Designing a minibinder against the pilus protein PilW

An arginine on a helix gives this site its character: its positive charge invites an acidic partner, while the residues around it are mostly greasy. The target is the type IV pilus biogenesis/stability protein PilW from Rhodocyclales, and the binder is a minibinder of 63 residues. Every structure and outcome here is computed, not measured: binding effects are read from predicted complexes and how their interfaces scored. Whether any of these designs really binds is unknown.

The target sequence: MRPIGWSSAGQNTSNPASQGCERGGGVTRIITSVFLVGLLAACTTTTNLAGVPEQKPVSKAPPESRARVHTELAALYYQQASFKTALAEIDAALRVDAAYAPAYDMRGLVYMQLGERVLASDSFRKAIDLTPNDPDVRNNYGWFLCTTGQPQAGLAQLELAWKNPLYDTPGRALANASRCADEAGDRAQAKILRERAAAYGETWNEPRTPENLLRPDNNSPK
The starting design: MEEANEEAEKEIKEFLKNSSNDASSLAKILFYVRDKYGPIDEDFVDEVIDEWDELEEKKEKKK

A model of the two together, with the target as the first chain:
């Protein structure tokens, strides 16, 4: 019998939610949340485009072409670990083409290097929403999941990449999957995946930059 | 600063004369020039991208 027979009884661990007081938070929370959501509608910045005869400069290059160049610049800054500048270039890409999936993919990689797991995940998911069958995006997202403690989900994404028959470099996804399995402690699977990657000429050496941002044309500026 | 911008413009224009139709190559020259000469006027960068895109369209039609 415990020394203080009442104390256990009185505090007997209706521990988490004392029944009386918390019924519901159904009042304060609901009202506040609803009104906060309404603030987003106040951003109607419809300018007087119809009323003013301003002649907007005719952009010669389409938005996608501009976004592509900015995204490639971001990749170069990413390779130099200049992540703030890489994000600025990504923002420039998305200002001109908000639906340019490679920019979101690049943003995911930059946030991954910054340790911003939520922002990285959101960015990769956006890229997938825009281009569901892009094996480069699947490869990058898969590797992100592997390095953030979700190796099974990561391997599933990498498999979607290497099984895509339009993927030019399935060996890269296999190499990443080999590292993923090794980090998860499955050395037998890691060995099999490494041998499959080697059949494509891939060797496991260093973390790789994203494939969709690497061009084989190596005539770099002088 | 004015001279650095002129040299940057000259290198970019020479690149465009000899350019591939690869956006990565254009990004590399812009990156190199920006690293070498410092910040470049964004209006000029936009003009370069426009000119490059026109050249790419011509090359794609011929090929």

That arginine is the target's Arg66. In the starting model, the binder's Asp46 and Asp50, both on helix 3, form salt bridges with it. Helix 2 of the binder lies along the target's Val69, Glu72, Leu73, Leu76 and Tyr77. Each mutant below is built on the best design so far. If it is predicted to bind better, it takes over that role and all its mutations are carried forward; otherwise they are dropped.

1. What does D22N/A23P/L30M do, with one mutation in the loop before helix 2 and two in the helix itself? Result: the mutant is predicted to bind far worse. Before the change, Ala23 packs against the target's Arg68 and Leu30 against Leu73, while Asp22 has no steady contact. The mutant has no trustworthy predicted placement, so its new contacts can't be read. Proline's rigidity at the start of helix 2 may contribute, but the three mutations can't be separated.

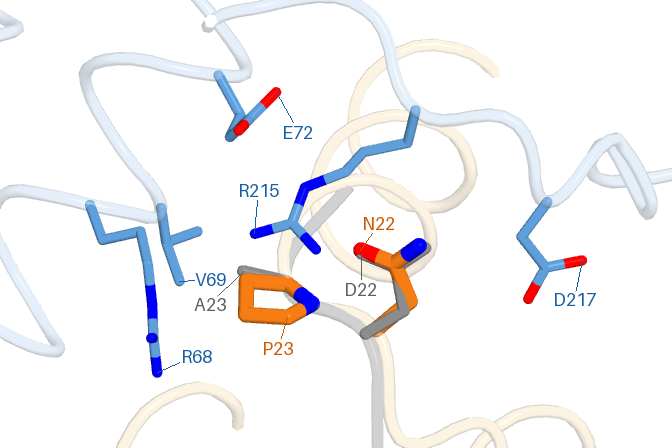
Close-up of A23P and D22N near the target's Arg68, Val69 and Glu72, with the old side chains gray, the new ones orange and the target's residues blue. Dashes in these pictures mark polar contacts in a single prediction; the text counts only contacts that most of the models share.

2. How does the design respond to D22Y/E54A/E56F, one mutation in the loop and two on helix 3? Result: it is predicted to bind worse. None of the original side chains has a steady target contact. Tyr22 now grazes the target's Ser65 and Val69, but Ala54 and Phe56 touch nothing steadily. The binder also settles into a different pose, and these contacts don't reveal which mutation is responsible.

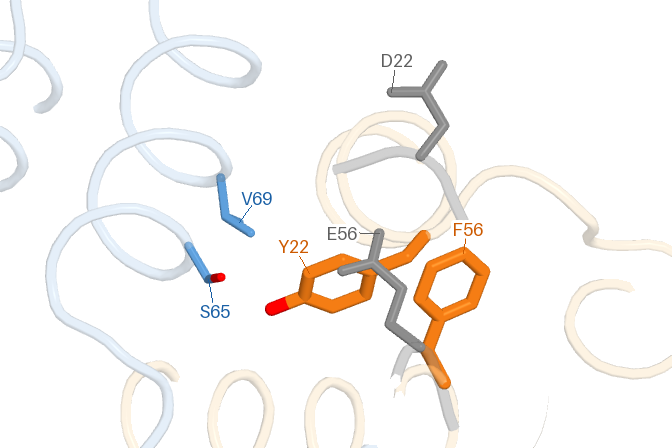
Close-up of D22Y and E56F, with the target's Ser65 and Val69.

3. Can helix 2 take A23K/L26A/L30F, which swaps three of its side chains at once? Result: this mutant is predicted to bind far worse. Originally Ala23 packs on the target's Arg68, Leu26 on Val69 and Leu30 on Leu73. The new placement is too uncertain to compare. One plausible factor is that alanine at 26 offers much less greasy surface to Val69, though the other two mutations may matter as much.

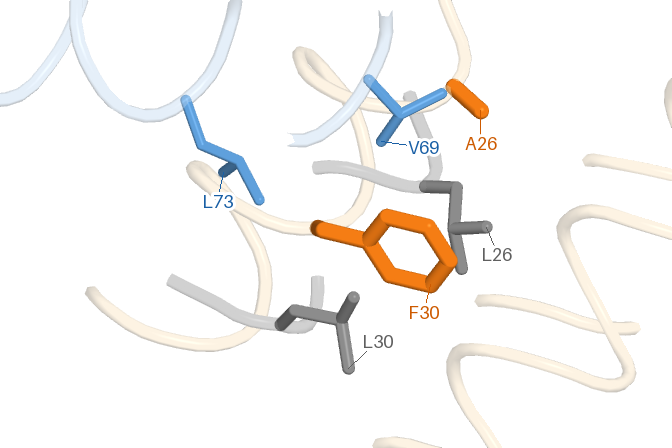
Close-up of L30F and L26A, with the target's Val69 and Leu73.

4. What if a charged side chain replaces an aromatic one on helix 2, through F31K alone? Result: the mutant is predicted to bind better, and F31K is carried forward. Phe31 packs on the target's Leu76, Tyr77 and Gln80. Lys31 keeps the first two contacts and makes a hydrogen bond to Gln80. The pose shifts, and Ala23 now also packs on Val69. A likely reason is that lysine pairs a long greasy stem with a polar end, suiting this mixed patch.

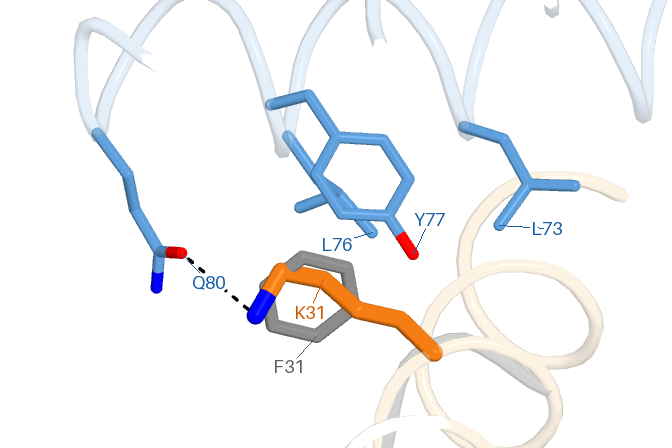
Close-up of F31K, with the target's Leu73, Leu76, Tyr77 and Gln80.

5. Where does N18Q/S24R/D53L lead, with one mutation on each of the three helices? Result: it is predicted to bind worse. Ser24 had packed on the target's Glu72, and Arg24 forms a salt bridge with it. Leu53 keeps Asp53's contact with Ala61 and adds Ser65, while residue 18 stays clear of the target. But the binder's Asp50 loses its hydrogen bond to the backbone of Ala61, a loss that may outweigh the gains.

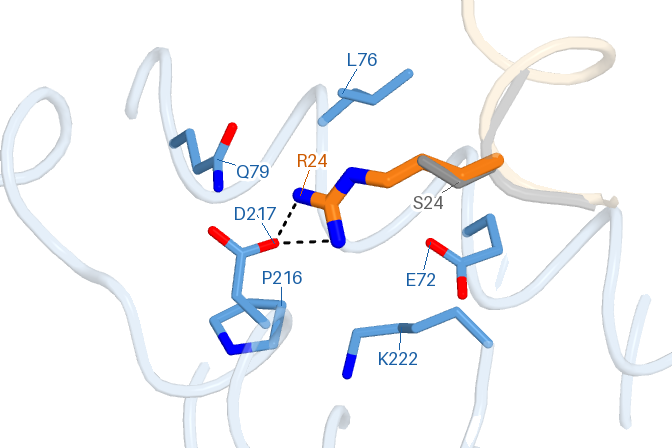
Close-up of S24R, with the target's Glu72, Leu76, Gln79 and Pro216 among the residues drawn.

6. Does K28V/K31A/I49T, two mutations on helix 2 and one on helix 3, suit the site? Result: the mutant is predicted to bind worse. Val28 keeps Lys28's packing on the target's Leu76 and adds Arg208, Thr209, Pro210 and Leu213. Ala31 only grazes Leu73, Leu76 and Tyr77, without the hydrogen bond to Gln80. Thr49 still packs on Arg66 and Val69, as Ile49 did. Elsewhere, Asp22 and Ser25 gain contacts with Arg208, but Ala23 and Leu26 leave Val69 and Asp50 loses its salt bridge with Arg66. Alanine is probably too short to do lysine's work at 31.

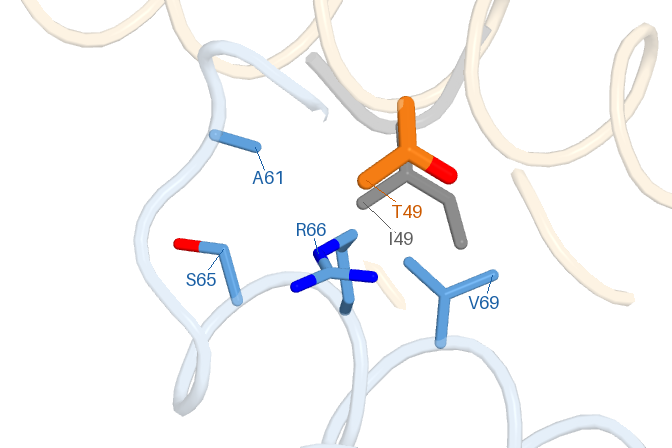
Close-up of I49T, with the target's Ala61, Ser65, Arg66 and Val69.

7. What comes of L30F/E42D/E60K, a larger side chain on helix 2 plus two charge-bearing swaps on helix 3? Result: it is predicted to bind worse. Phe30 packs on the target's Val69 as well as Leu73, the only one of the two that Leu30 touches. Asp42, however, loses the salt bridge that Glu42 makes with Arg95, perhaps because aspartate is one carbon shorter. Residue 60 has no steady contact before or after.

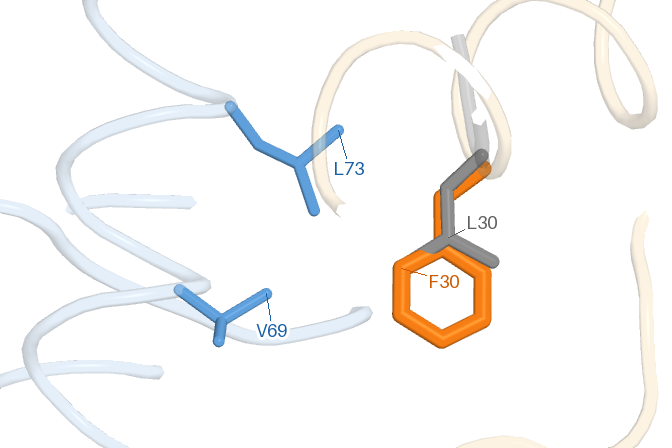
Close-up of L30F, with the target's Val69 and Leu73.

8. What does S24R on helix 2 do by itself? Result: the mutant is predicted to bind about equally well, so the best design so far stays unchanged. Ser24 packs on the target's Glu72; Arg24 does too, and adds a salt bridge. Opposite charges explain the new contact, but it brings no clear predicted gain.

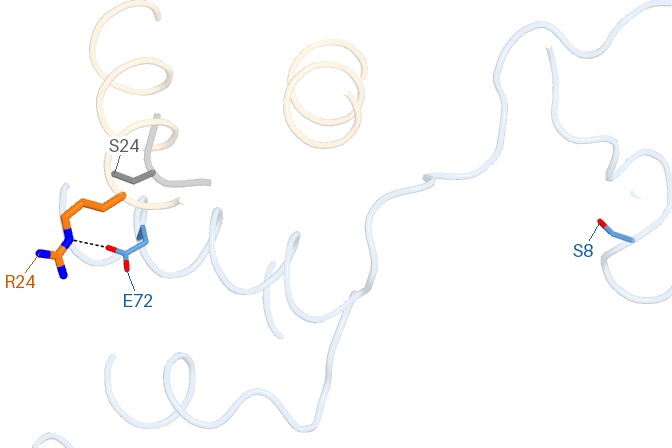
Close-up of S24R, with the target's Ser8 and Glu72.

9. Would K31Y/R34Y/I49T, with two tyrosines on helix 2 and a threonine on helix 3, fit this surface? Result: it is predicted to bind far worse. Tyr31 packs on the target's Leu76, Tyr77 and Gln80, but without Lys31's hydrogen bond to Gln80. Tyr34 packs on Tyr77, yet loses Arg34's hydrogen bond to that residue and its salt bridge with Glu89. Thr49 keeps Ile49's contacts with Arg66 and Val69. Uncharged tyrosine can't replace the salt bridge, which may be part of the cost.

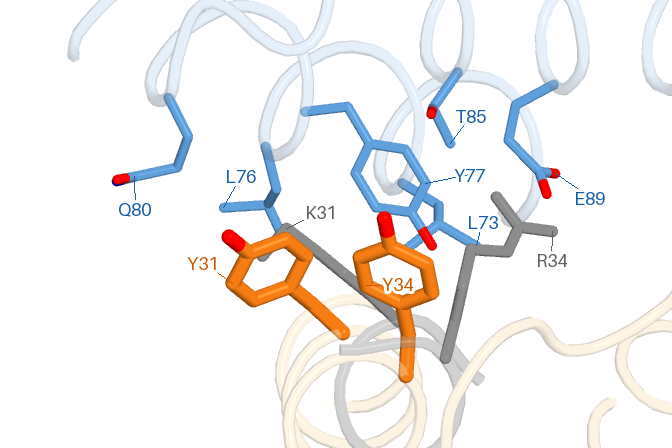
Close-up of K31Y and R34Y, with the target's Leu76, Tyr77, Gln80 and Glu89 among the residues drawn.

10. Is a different positive charge enough at position 34, when R34K on helix 2 comes with D22L in the loop and E54S on helix 3? Result: this mutant is predicted to bind far worse. Lys34 keeps the salt bridge with the target's Glu89 but not the hydrogen bond to Tyr77. Leu22 touches nothing steadily, and Ser54 gives up Glu54's light touch on Val58 and Ser59. As the pose shifts, Asp50 loses its salt bridge with Arg66, and Ala23 and Trp52 leave Val69. A few contacts appear elsewhere, including Asp35 to Tyr77. The broken Arg66 pairing may weigh heavily, but no single mutation can be blamed.

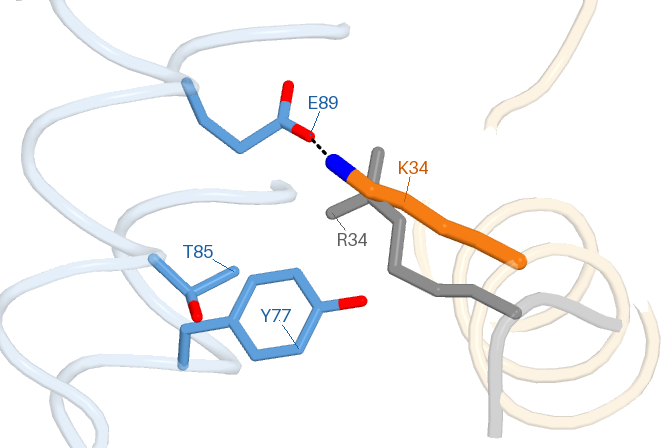
Close-up of R34K, with the target's Tyr77, Thr85 and Glu89.

11. How does helix 3 take E42M/D46E/D53L, three mutations along its length? Result: it is predicted to bind worse. Met42 grazes the target's His70 and Glu89, but Glu42's salt bridge with Arg95 is gone. Glu46 keeps Asp46's salt bridge with Arg66 and adds a hydrogen bond to His70. Leu53 still packs on Ala61, though Asp50 loses its hydrogen bond to that residue's backbone. The contacts at 46 look favorable, so the cost more likely lies with the other changes.

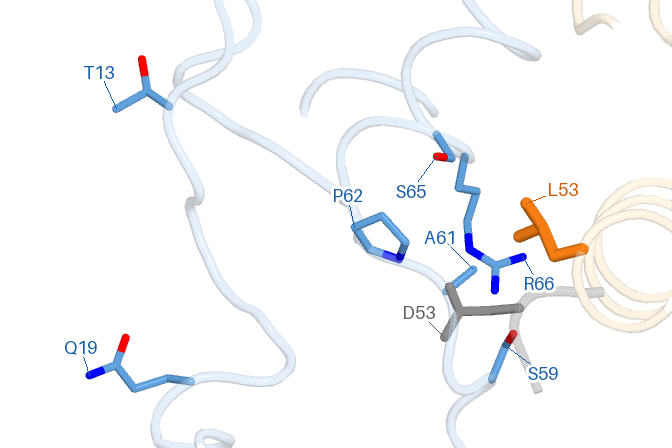
Close-up of D53L, with the target's Ser59, Ala61, Ser65 and Arg66 among the residues drawn.

12. And D53L on its own? Result: the mutant is predicted to bind far worse. Asp53 packs on the target's Ala61, whereas Leu53 has no steady contact, and the whole binder adopts a different pose. With one mutation, the predicted loss belongs to D53L. Trading an acid for a greasy side chain may favor another placement, though the contacts alone can't prove it.

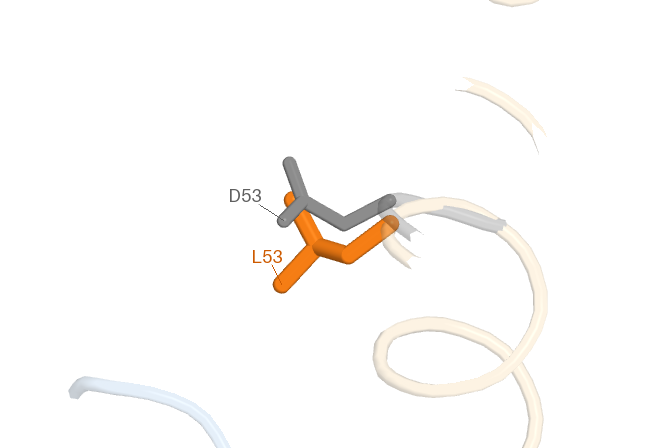
Close-up of D53L, where no target residue is close enough to be drawn.

13. What about N21D/E42M/D53L, which adds a loop mutation to two on helix 3? Result: it is predicted to bind far worse. Asp21, like Asn21, has no steady contact. Met42 grazes the target's His70 and Ala92 in place of Glu42's salt bridge with Arg95. Leu53 remains on Ala61, but Ala23 comes off Val69. The lost charge pairing at 42 is a plausible contributor.

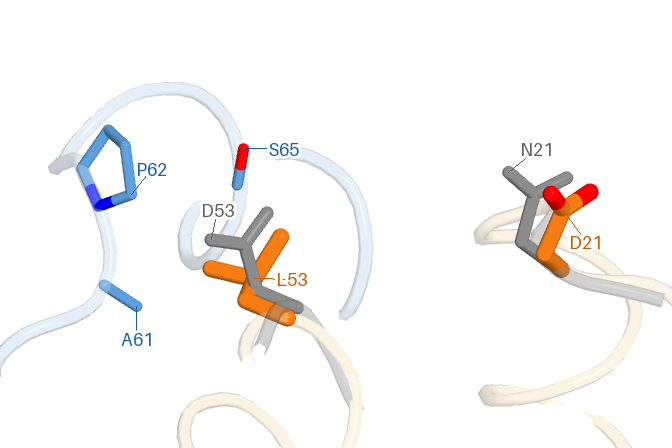
Close-up of D53L and N21D, with the target's Ala61, Pro62 and Ser65.

14. What does E42M on helix 3 do alone? Result: the mutant is predicted to bind worse. Glu42 makes a salt bridge with the target's Arg95; Met42 makes no steady contact, and the pose shifts. Methionine carries no charge to offer Arg95, which probably accounts for at least some of the loss.

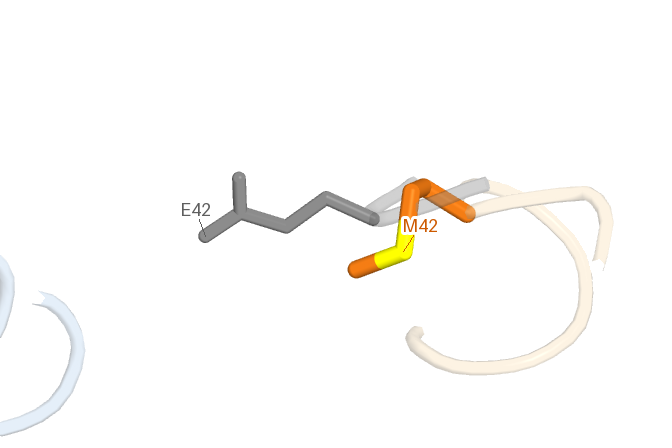
Close-up of E42M, where no target residue is close enough to be drawn.

15. Can A4N/S24R/D46E, again one mutation per helix, change the picture? Result: it is predicted to bind better, and all three mutations are carried forward. Asn4, like Ala4, has no steady contact. Arg24 adds a salt bridge to Ser24's packing on the target's Glu72. Glu46 keeps the salt bridge with Arg66, adds a hydrogen bond to His70, and makes another to Arg66 through its own backbone. Since S24R alone changed little, the richer contacts at 46 may help, but D46E was never tested by itself.

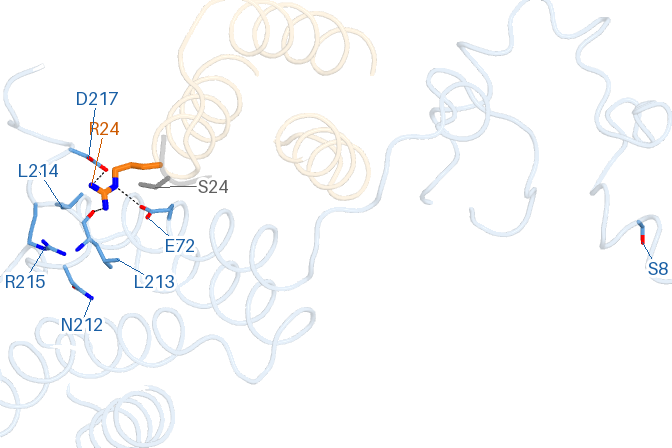
Close-up of S24R, with the target's Glu72, Leu213, Leu214 and Arg215 among the residues drawn.

16. What follows from S19G/L30I/E56V, mutations in a loop, on helix 2 and on helix 3? Result: the mutant is predicted to bind better, and the trio is carried forward. Ile30 packs on the target's Leu73 just as Leu30 does, while positions 19 and 56 have no steady contact before or after. The pose shifts, but the listed contacts don't explain the gain or show which mutation matters.

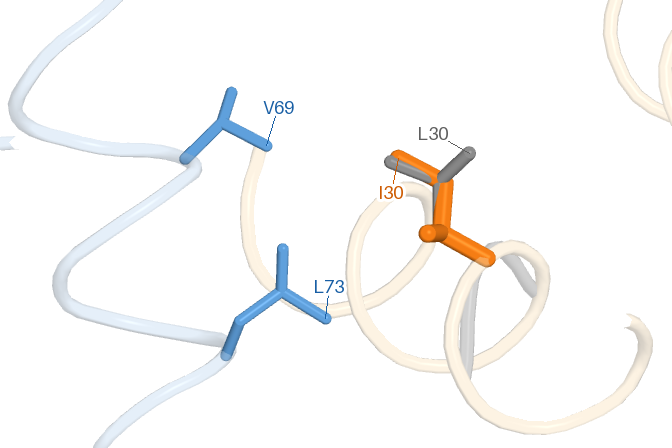
Close-up of L30I, with the target's Val69 and Leu73.

17. Is there room for a larger side chain at position 27 on helix 2, through A27I alone? Result: it is predicted to bind far worse. Ala27 packs on the target's Glu72 and Leu73; with isoleucine, no reliable placement emerges. The extra bulk may simply not fit between the two helices.

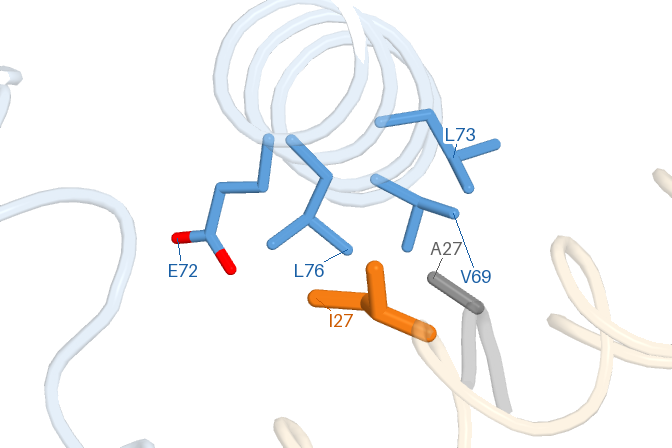
Close-up of A27I, with the target's Val69, Glu72, Leu73 and Leu76.

18. How does D35G/D53L/K58E fare, with one mutation on helix 2 and two on helix 3? Result: the mutant is predicted to bind worse. Leu53 still packs on the target's Ala61 and Ser65 but lacks Asp53's hydrogen bond to Ser65, which a leucine side chain can't make. Asp50 also loses its hydrogen bond to the backbone of Ala61, and Glu54 no longer packs on Val58. Positions 35 and 58 have no steady contact either way.

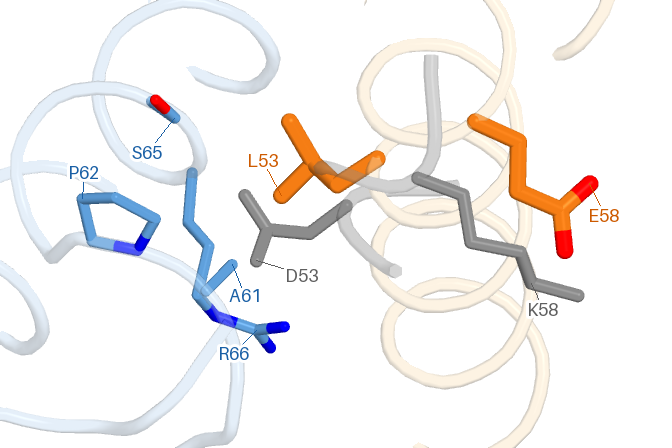
Close-up of D53L and K58E, with the target's Ala61, Pro62, Ser65 and Arg66.

The overall best is the S19G/L30I/E56V mutant, which also carries F31K and A4N/S24R/D46E. It is predicted to bind far better than the starting design.

The final design: MEENNEEAEKEIKEFLKNGSNDARSLAKIIKYVRDKYGPIDEDFVEEVIDEWDELVEKKEKKK

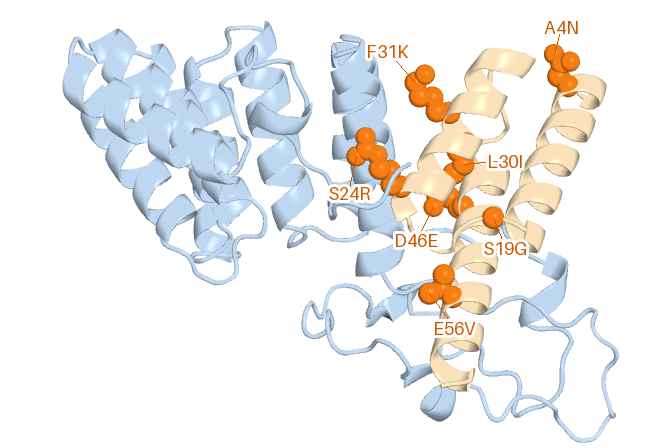
The whole final complex, with the target pale blue, the binder pale orange and the side chains that differ from the start shown as orange spheres.

What this target wants from a binder

The predictions favor acids facing Arg66. Asp50 pairs with it throughout the best designs, and glutamate at 46 keeps that pairing while reaching His70, though its benefit was never isolated. Glutamate at 42 is worth keeping for Arg95: methionine alone is predicted to weaken binding. Aspartate at 53 matters too, as leucine there lowers predicted binding alone and in every combination tried.

Along helix 2, the predictions favor small and greasy side chains against Val69, Glu72 and Leu73. Alanine at 27 should stay small. Leucine at 26 and leucine or isoleucine at 30 match the greasy surface, but the evidence there comes only from combined mutations. Position 31 favors lysine over phenylalanine, for its contacts with Leu76, Tyr77 and Gln80; alanine and tyrosine appeared only in weaker combinations. Arginine at 34 serves both Tyr77 and Glu89, and neither replacement kept both contacts. Arginine at 24 pairs with Glu72 but adds little alone.

What to avoid, then, is extra bulk at 27, lost acids at 42 and 53, and any change that pulls Asp50 away from Arg66. A new contact is no guarantee either: several mutants gained some and were still predicted to bind worse.